Interviewer: The target is tRNA 2-thiouridine synthesizing protein A from Actinomycetes, and the binder is a nanobody, with each chain numbered sequentially rather than by an antibody scheme.

Target sequence: MERLPDGAHLLRGGDLGCARLLVLLRQEAKQLPEGAVVHLETSDPIAPIDLPAWCRITGHGYLGPVEDEGVPRYGVRLSPVAKATDPQFPWRVVG

Starting nanobody: DVQLQASGGGSVQAGGSLRLSCVASQNISDFPYMGWYRQVPGSQRERVALITSLGIDYAGSVEGRFTISRDNAKNSIYLQMNNLKPEDSAVYYCRASDWGSYWGQGTQVTVSS

A model of the two together, with the target as the first chain:
Amino acid sequence: MERLPDGAHLLRGGDLGCARLLVLLRQEAKQLPEGAVVHLETSDPIAPIDLPAWCRITGHGYLGPVEDEGVPRYGVRLSPVAKATDPQFPWRVVG
Amino acid sequence: DVQLQASGGGSVQAGGSLRLSCVASQNISDFPYMGWYRQVPGSQRERVALITSLGIDYAGSVEGRFTISRDNAKNSIYLQMNNLKPEDSAVYYCRASDWGSYWGQGTQVTVSS
């Protein structure tokens, strides 16, 4: 995971759908400090619709659209008290 | 591959109620994510309600008025829409997702003053 000049972490989704990107986020977040800010980069048009809902449901913070380099980026603040999600299904509780 | 059939739209006066149904061609317990979206022509499709294994989420504009539910025995999800307003007029789409997205045909809801 790339580190940005402002201290946030960049997760590049490329052409991955939002659900796949959230699986990746779960895995990469294990290596991040408490309260880390992650910028999720994805061209999936559902991302700005689903990410706020996912954050509300899990307890993570949604930071909205952030500065990007042509592919949209969305900020998420990781919460240590958020619900853990399934390794393969970001909309399921750890099962 | 997966077929979703939405129904229950129609015309109603403001303050009225409608119940939308979405029937899936396969067992809906296989989908950890299902929901309702709506779209007005010329606008982006917006999320109305989600029902997931993690919980239920509503758009702020419909919270308290709309209720999403699922019935696995009938392979269906529902959207109960109460106290309808003209701004709720849209084409409503159901969606199921695992890794891809499966969308139903839209059903028109029209709310008149």

How does the starting design sit?

Designer: Every structure and outcome here is computed, not measured. The nanobody covers a helical patch of the target, including Ile49, Asp50, Ala53, Arg56 and Ile57, and a loop carrying Phe89, Trp91, Arg92 and Val93. Its CDR1 and CDR2 gather around that loop, while its framework residues Tyr37 and Arg47 meet the helix. From CDR3, Arg95 reaches the target's Asp50, and Trp99 lies near the target's Arg20.

Interviewer: Take S53P, in CDR2, where the binder's serine rests against the target's Arg92. What happens?

Designer: Predicted binding is reduced, and the variant has no reliable placement on the target. Proline restricts the backbone and removes its amide hydrogen, which may not suit this turn.

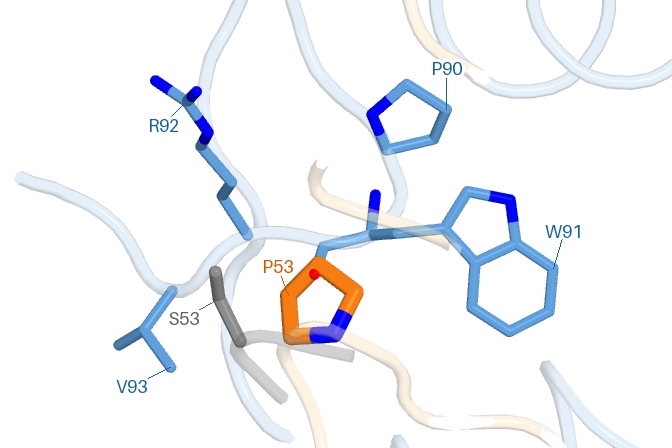
S53P is overlaid on the earlier design's pose near target Trp91, Arg92 and Val93, with the old side chain gray, the new one orange and target residues blue. Each close-up shows one of several predicted models, with close polar atoms joined by dashes; only those that persist from model to model count as bonds in the text.

Interviewer: What about Y33T with L54S? In CDR1, Tyr33 hydrogen-bonds to the target's Asp50 and touches its Trp91. In CDR2, Leu54 nestles among the target's Ile57, Thr85 and Trp91 through Val93.

Designer: The pair is predicted to be harmful, with no dependable binding arrangement. Both replacements shed nonpolar surface beside the target's Trp91, a possible cause, though their effects cannot be separated.

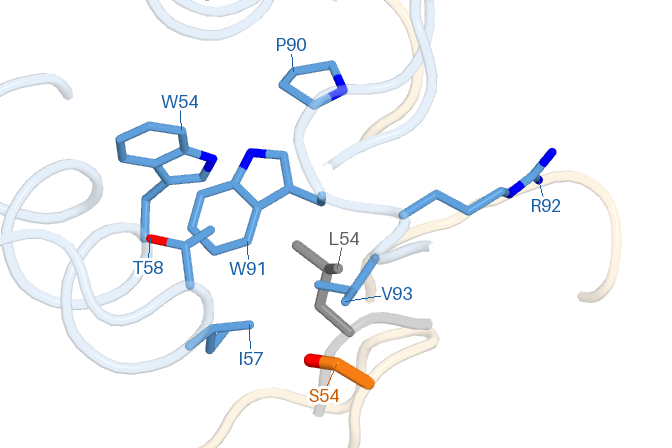
L54S is shown with target Ile57, Trp91, Arg92 and Val93.

Interviewer: And D30G with Y33W? The binder's Asp30, in CDR1, only grazes the target's Arg92, while Tyr33 has those same contacts with Asp50 and Trp91.

Designer: Predicted binding is essentially unchanged, so the starting design remains the parent sequence. Gly30 makes a backbone hydrogen bond to the target's Arg92, and Trp33 keeps the Trp91 contact but loses Asp50. Either the changes offset each other or neither matters much.

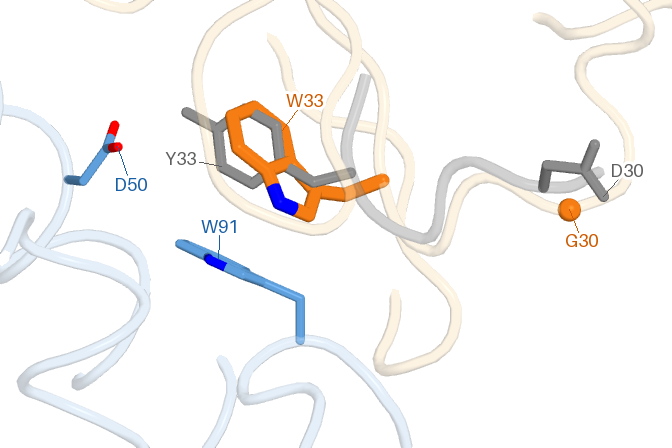
Y33W and D30G are shown with target Asp50 and Trp91.

Interviewer: How do L50F and G55S fare together in CDR2? Leu50 lies against the target's Trp91, and Gly55 just brushes its Ile57.

Designer: They give a predicted loss, and the placement becomes uncertain. Both add bulk, so crowding is plausible, but either could be responsible.

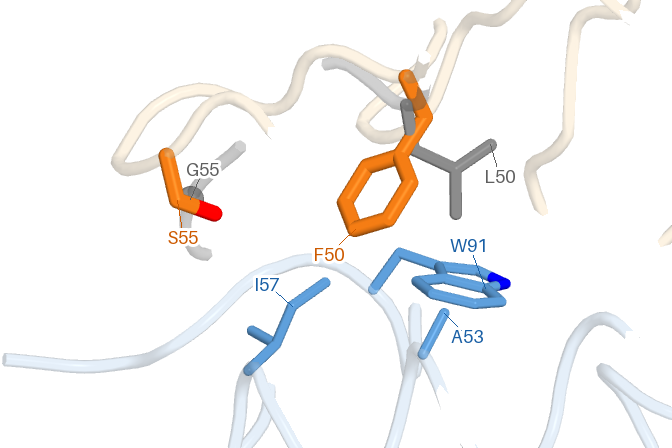
L50F and G55S are shown with target Ala53, Ile57 and Trp91.

Interviewer: In CDR1, the binder's Pro32 leans on the target's Arg92. What does P32D do?

Designer: It brings a predicted gain and becomes the parent sequence. Asp32 forms a salt bridge with the target's Arg92 and contacts its Phe89 and Trp91. Elsewhere, a few contacts go, but the binder's Tyr37 reaches the target's Ile46 and its Arg47 hydrogen-bonds to the backbone of Ile49. A small acidic residue probably suits this positively charged loop, and removing proline may also free the backbone.

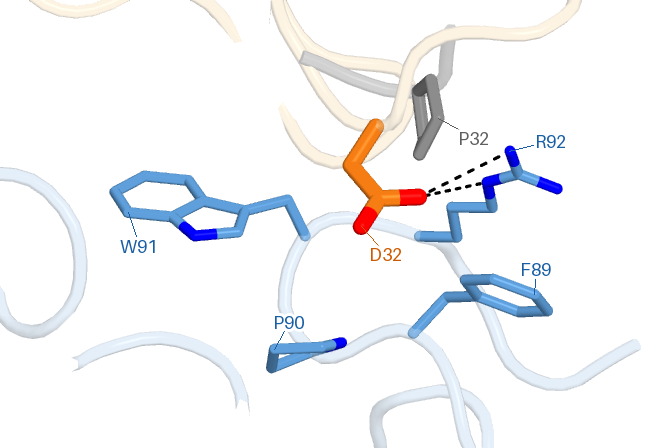
P32D is shown with target Phe89, Pro90, Trp91 and Arg92.

Interviewer: Consider T52V. This CDR2 threonine touches the target's Trp91.

Designer: The replacement is predicted to impair binding. Valine keeps that contact and adds the target's Ile57, but the framework contacts just gained by Tyr37 and Arg47 disappear. Since the two side chains have similar shapes, the missing hydroxyl may matter, although the contacts show no partner for it on the target.

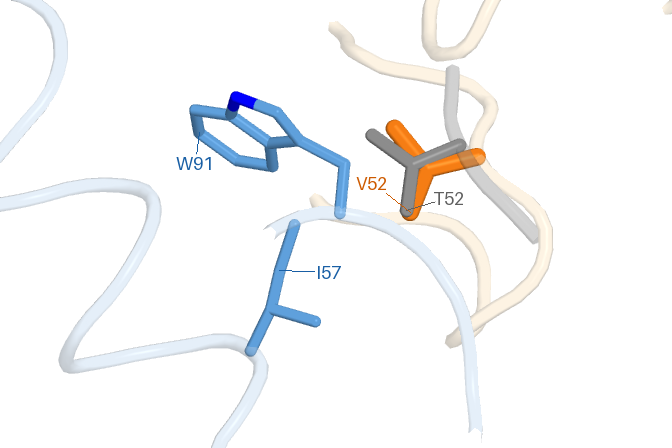
T52V is shown with target Ile57 and Trp91.

Interviewer: What of D30P with L54V? In this parent sequence, Asp30 has a backbone hydrogen bond to the target's Arg92. Leu54 has one to its Lys83, and touches Ile57 and Trp91 through Val93.

Designer: Predicted binding is reduced. Both hydrogen bonds go, and of leucine's partners the shorter valine retains only Ile57 and Val93. A looser hold on the target's loop could explain the result, with either replacement contributing.

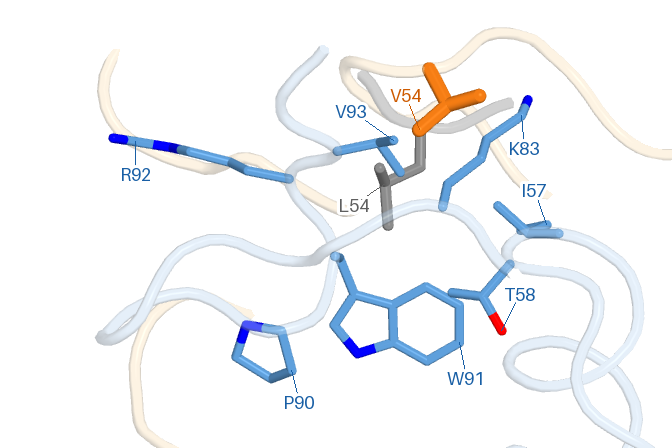
L54V is shown with target Ile57, Lys83, Trp91, Arg92 and Val93.

Interviewer: Suppose D32G and L54G come together. Asp32 has its salt bridge to the target's Arg92, and Leu54 spans the target's Ile57 and the loop.

Designer: That is a predicted loss. Both glycines merely skim the target, and the salt bridge is gone. Removing both side chains probably leaves too little holding the loop, but this does not show what either would do alone.

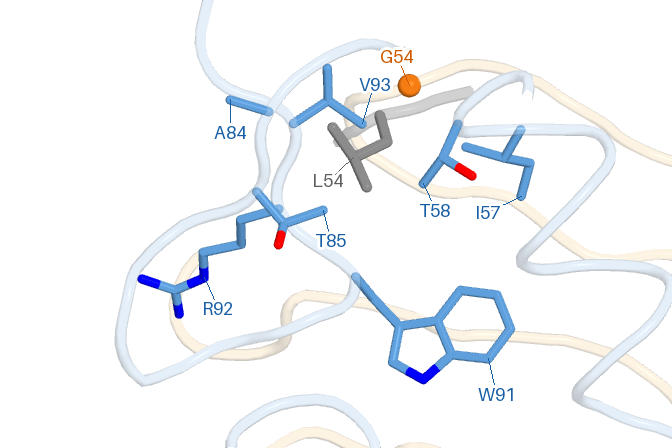
L54G is shown with target Ile57, Trp91, Arg92 and Val93.

Interviewer: Now G55W with R95I. Gly55 makes only glancing contact with the target's Ile57. In CDR3, Arg95 touches the target's Ile46 and forms a salt bridge with its Asp50.

Designer: The predicted loss is large, and no convincing complex emerges. Isoleucine cannot pair with the target's negative charge, and tryptophan may not fit where glycine sits. Both are possible causes.

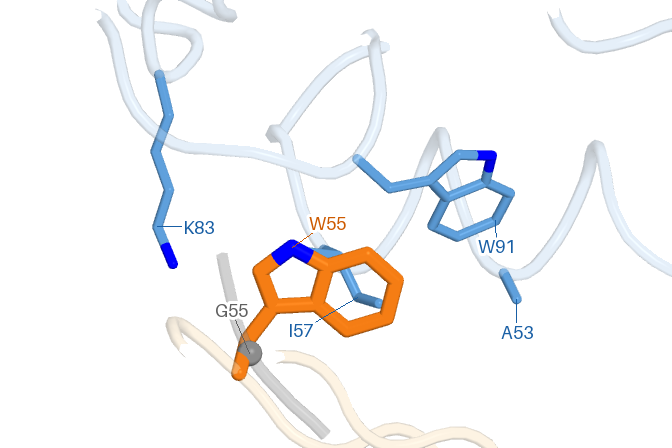
G55W is overlaid on the earlier design's pose near target Ala53, Ile57, Lys83 and Trp91.

Interviewer: What about D57S? The binder's Asp57, in CDR2, lies against the target's Ala53 and Ile57 and makes a salt bridge with its Arg56.

Designer: It is predicted to be harmful. Serine keeps only the Ile57 contact, probably because it is short and uncharged. The binder's Arg47 also sits near the target's Arg56, so the aspartate may be easing repulsion between the two.

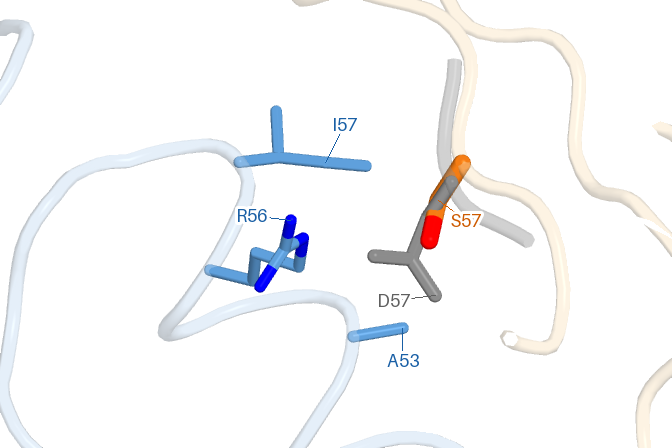
D57S is shown with target Ala53, Arg56 and Ile57.

Interviewer: And D57S combined with R95A? Those binder residues pair with the target's Arg56 and Asp50, respectively.

Designer: Predicted binding is greatly reduced, with no trustworthy placement. Because this is a larger loss than D57S alone gives in the same parent sequence, the extra damage points to R95A, most likely through the missing salt bridge to Asp50.

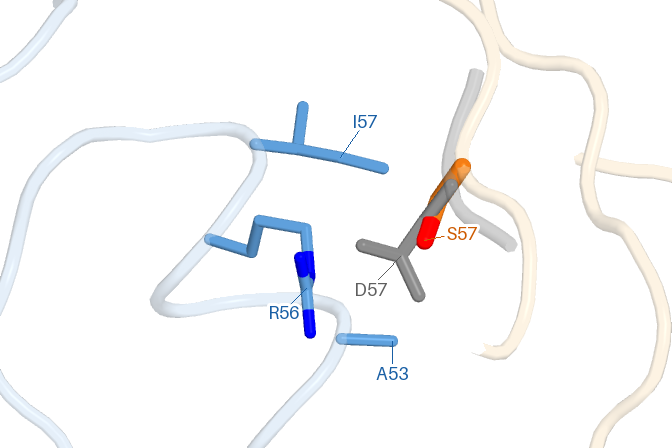
D57S is shown in this paired variant with target Ala53, Arg56 and Ile57.

Interviewer: Take Y33M with W99G. Tyr33 hydrogen-bonds to the target's Asp50 and touches its Trp91, while Trp99, in CDR3, rests against its Arg20 and Phe89.

Designer: This gives a large predicted gain, and both replacements enter the parent sequence. Met33 keeps only the Trp91 contact, and Gly99 hardly reaches the target's Ala19 and Arg20. The binder's Asp32 trades its salt bridge for a hydrogen bond to the backbone of Trp91, while still touching Arg92. Removing bulky rings may let the nanobody settle better against the loop, but the contacts do not explain a gain this large, and neither replacement can be credited alone.

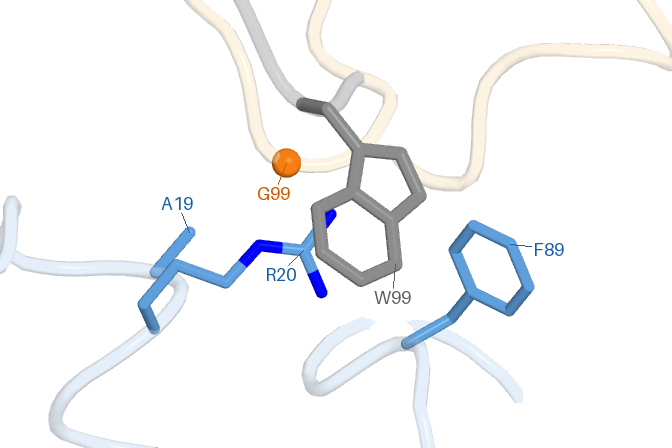
W99G is shown with target Ala19, Arg20 and Phe89.

Interviewer: How about S53Q with L54G? The binder's Ser53 now hydrogen-bonds to the backbone of the target's Val93. Leu54 contacts the target's Ile57, Lys83 and Trp91 through Val93.

Designer: Predicted binding is improved, and the pair is carried forward. Gln53 makes backbone-to-backbone hydrogen bonds with the target's Trp91 and Val93, and both touches and hydrogen-bonds to Arg92. Gly54 also bonds to the Trp91 backbone, and the binder's Thr52 gains the target's Ile57. Glycine may let the two main chains approach closely enough to make up for leucine's lost packing. L54G is also part of the earlier predicted loss with D32G, so its value may depend on its neighbors.

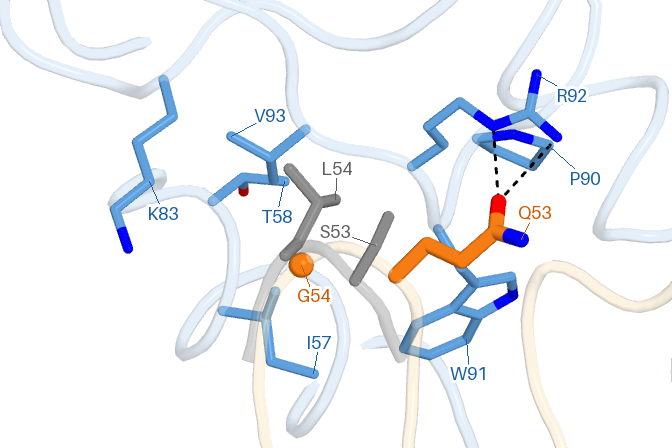
L54G and S53Q are shown with target Ile57, Lys83, Trp91, Arg92 and Val93.

Interviewer: With the binder's Thr52 now touching the target's Ile57 and Trp91, what does T52S do?

Designer: It is predicted to impair binding. Serine loses Ile57, and neighboring Gln53 loses its backbone bonds to the target's Trp91 and Val93. Together with the valine result, this suggests that threonine's methyl and hydroxyl both help position CDR2.

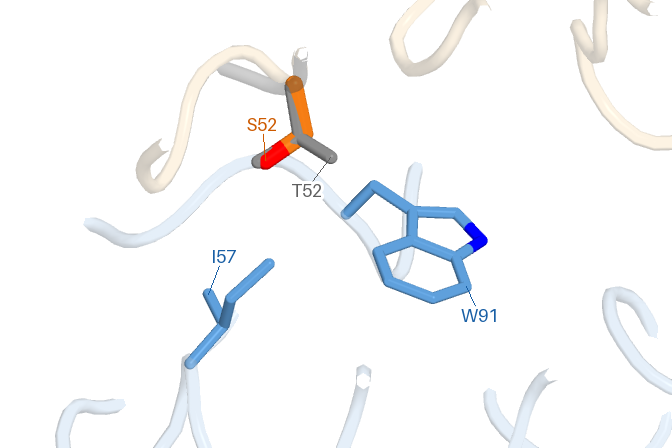
T52S is shown with target Ile57 and Trp91.

Interviewer: In CDR3, what follows from R95V with G99L? Arg95 still meets the target's Ile46 and Asp50, and Gly99 sits at the edge of its Ala19 and Arg20.

Designer: A large predicted loss follows, and the binder finds no settled position. Valine cannot supply the salt bridge, which fits the earlier Arg95 variants. Leucine's added bulk may contribute too.

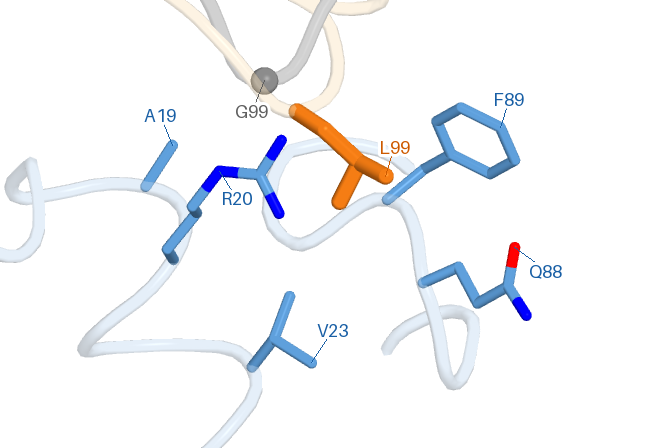
G99L is shown with target Ala19, Arg20, Val23, Gln88 and Phe89.

Interviewer: Consider D30I with G99P. Asp30 now just skims the target's Phe89, and Gly99 is similarly marginal at Ala19 and Arg20.

Designer: Together they are predicted to be harmful. Neither new residue keeps a steady contact. The binder's Asp32 regains its salt bridge to the target's Arg92, but loses Phe89 and Trp91, including the backbone hydrogen bond. These peripheral replacements may act by reshaping the binder's loops, and the salt bridge apparently does not compensate.

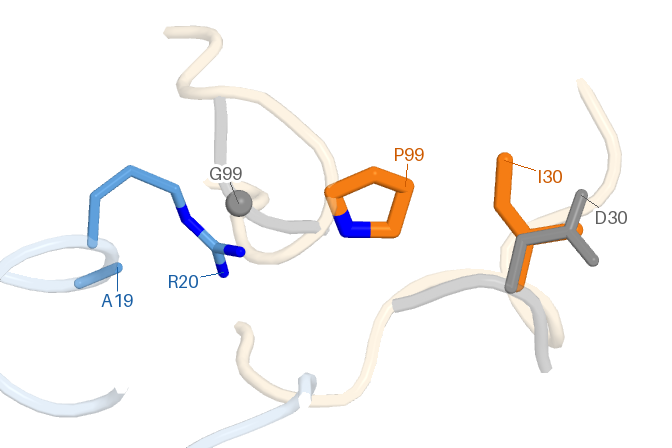
G99P and D30I are shown with target Ala19 and Arg20.

Interviewer: And R95F with G99A, where the arginine pairs with the target's Asp50 and the glycine lies near its Ala19 and Arg20?

Designer: Predicted binding is sharply reduced, leaving the placement in doubt. Phenylalanine offers bulk but no charge, so the lost salt bridge is again the likeliest cause, though alanine's effect is not isolated.

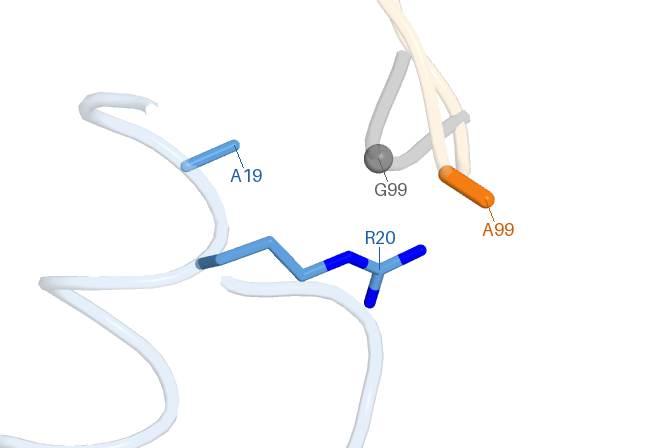
G99A is overlaid on the earlier design's pose near target Ala19 and Arg20.

Interviewer: What about D57P? The binder's Asp57 still contacts the target's Ala53 and Ile57 and pairs with its Arg56.

Designer: The result is a predicted loss. Like serine, proline keeps only the target's Ile57, which supports a role for the negative charge. Hydrogen bonds from the binder's Arg47 to Ile49 and from its Gln53 to Val93 also disappear.

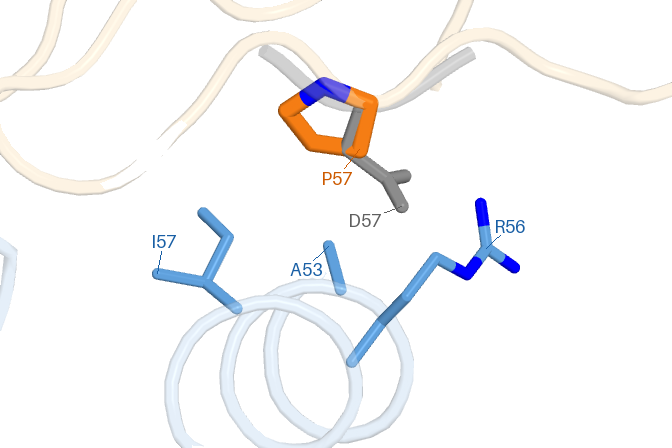
D57P is shown with target Ala53, Arg56 and Ile57.

Interviewer: Take D32L with M33K. Asp32 touches the target's Phe89 and Trp91 and hydrogen-bonds to the Trp91 backbone, while Met33 lies against that tryptophan.

Designer: The pair is predicted to impair binding severely. Lys33 keeps Trp91 and gains a salt bridge with the target's Asp50, but Leu32 retains only Phe89, and the binder's Gln53 loses its backbone bonds to Trp91 and Val93. The disturbed hold on the loop probably outweighs the new charge pair, whichever replacement causes it.

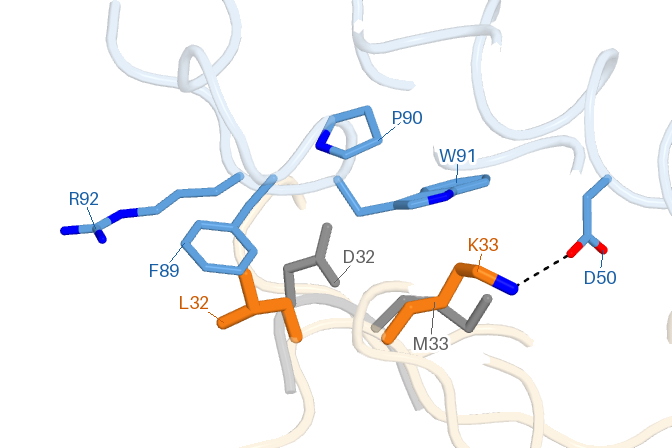
D32L and M33K are shown with target Asp50, Phe89, Trp91 and Arg92.

Interviewer: Which design comes out best overall?

Designer: The one carrying P32D, Y33M, S53Q, L54G and W99G. Its predicted binding is greatly improved over the start, and its interface is modelled with confidence.

Final sequence: DVQLQASGGGSVQAGGSLRLSCVASQNISDFDMMGWYRQVPGSQRERVALITQGGIDYAGSVEGRFTISRDNAKNSIYLQMNNLKPEDSAVYYCRASDGGSYWGQGTQVTVSS

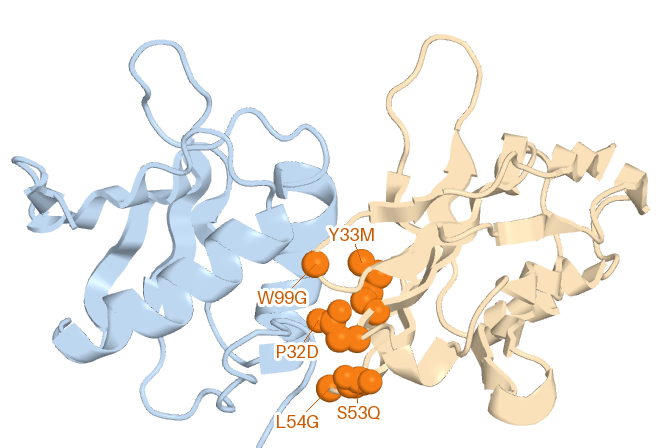
The whole final complex is shown with the target pale blue, the binder pale orange and the side chains that differ from the start as orange spheres.

Interviewer: So what does this target want from a binder?

Designer: On the helical patch, the predictions favor complementary charges: binder Arg95 opposite the target's Asp50, and binder Asp57 opposite its Arg56. The framework's Tyr37, Arg47 and Trp103 add contacts around the target's Ile46, Ile49 and Ala53, though no variant tests them.

At the target's loop, they favor surrounding Trp91 with moderately sized side chains, namely the binder's Met33, Leu50 and Thr52, and hydrogen-bonding to the exposed backbone through Asp32, Gln53 and Gly54. Glycine at binder position 99 is favored alongside Met33, just as Gly54 is alongside Gln53, with support only as pairs.

The predictions argue against removing the charge at binder position 57 or 95, swapping Thr52 for valine or serine, or putting proline at 53. Added bulk at 50 or 55 is also suspect, though seen only in combinations. A new salt bridge looks like a poor trade when it comes at the cost of hydrogen bonds to the target's Trp91 backbone.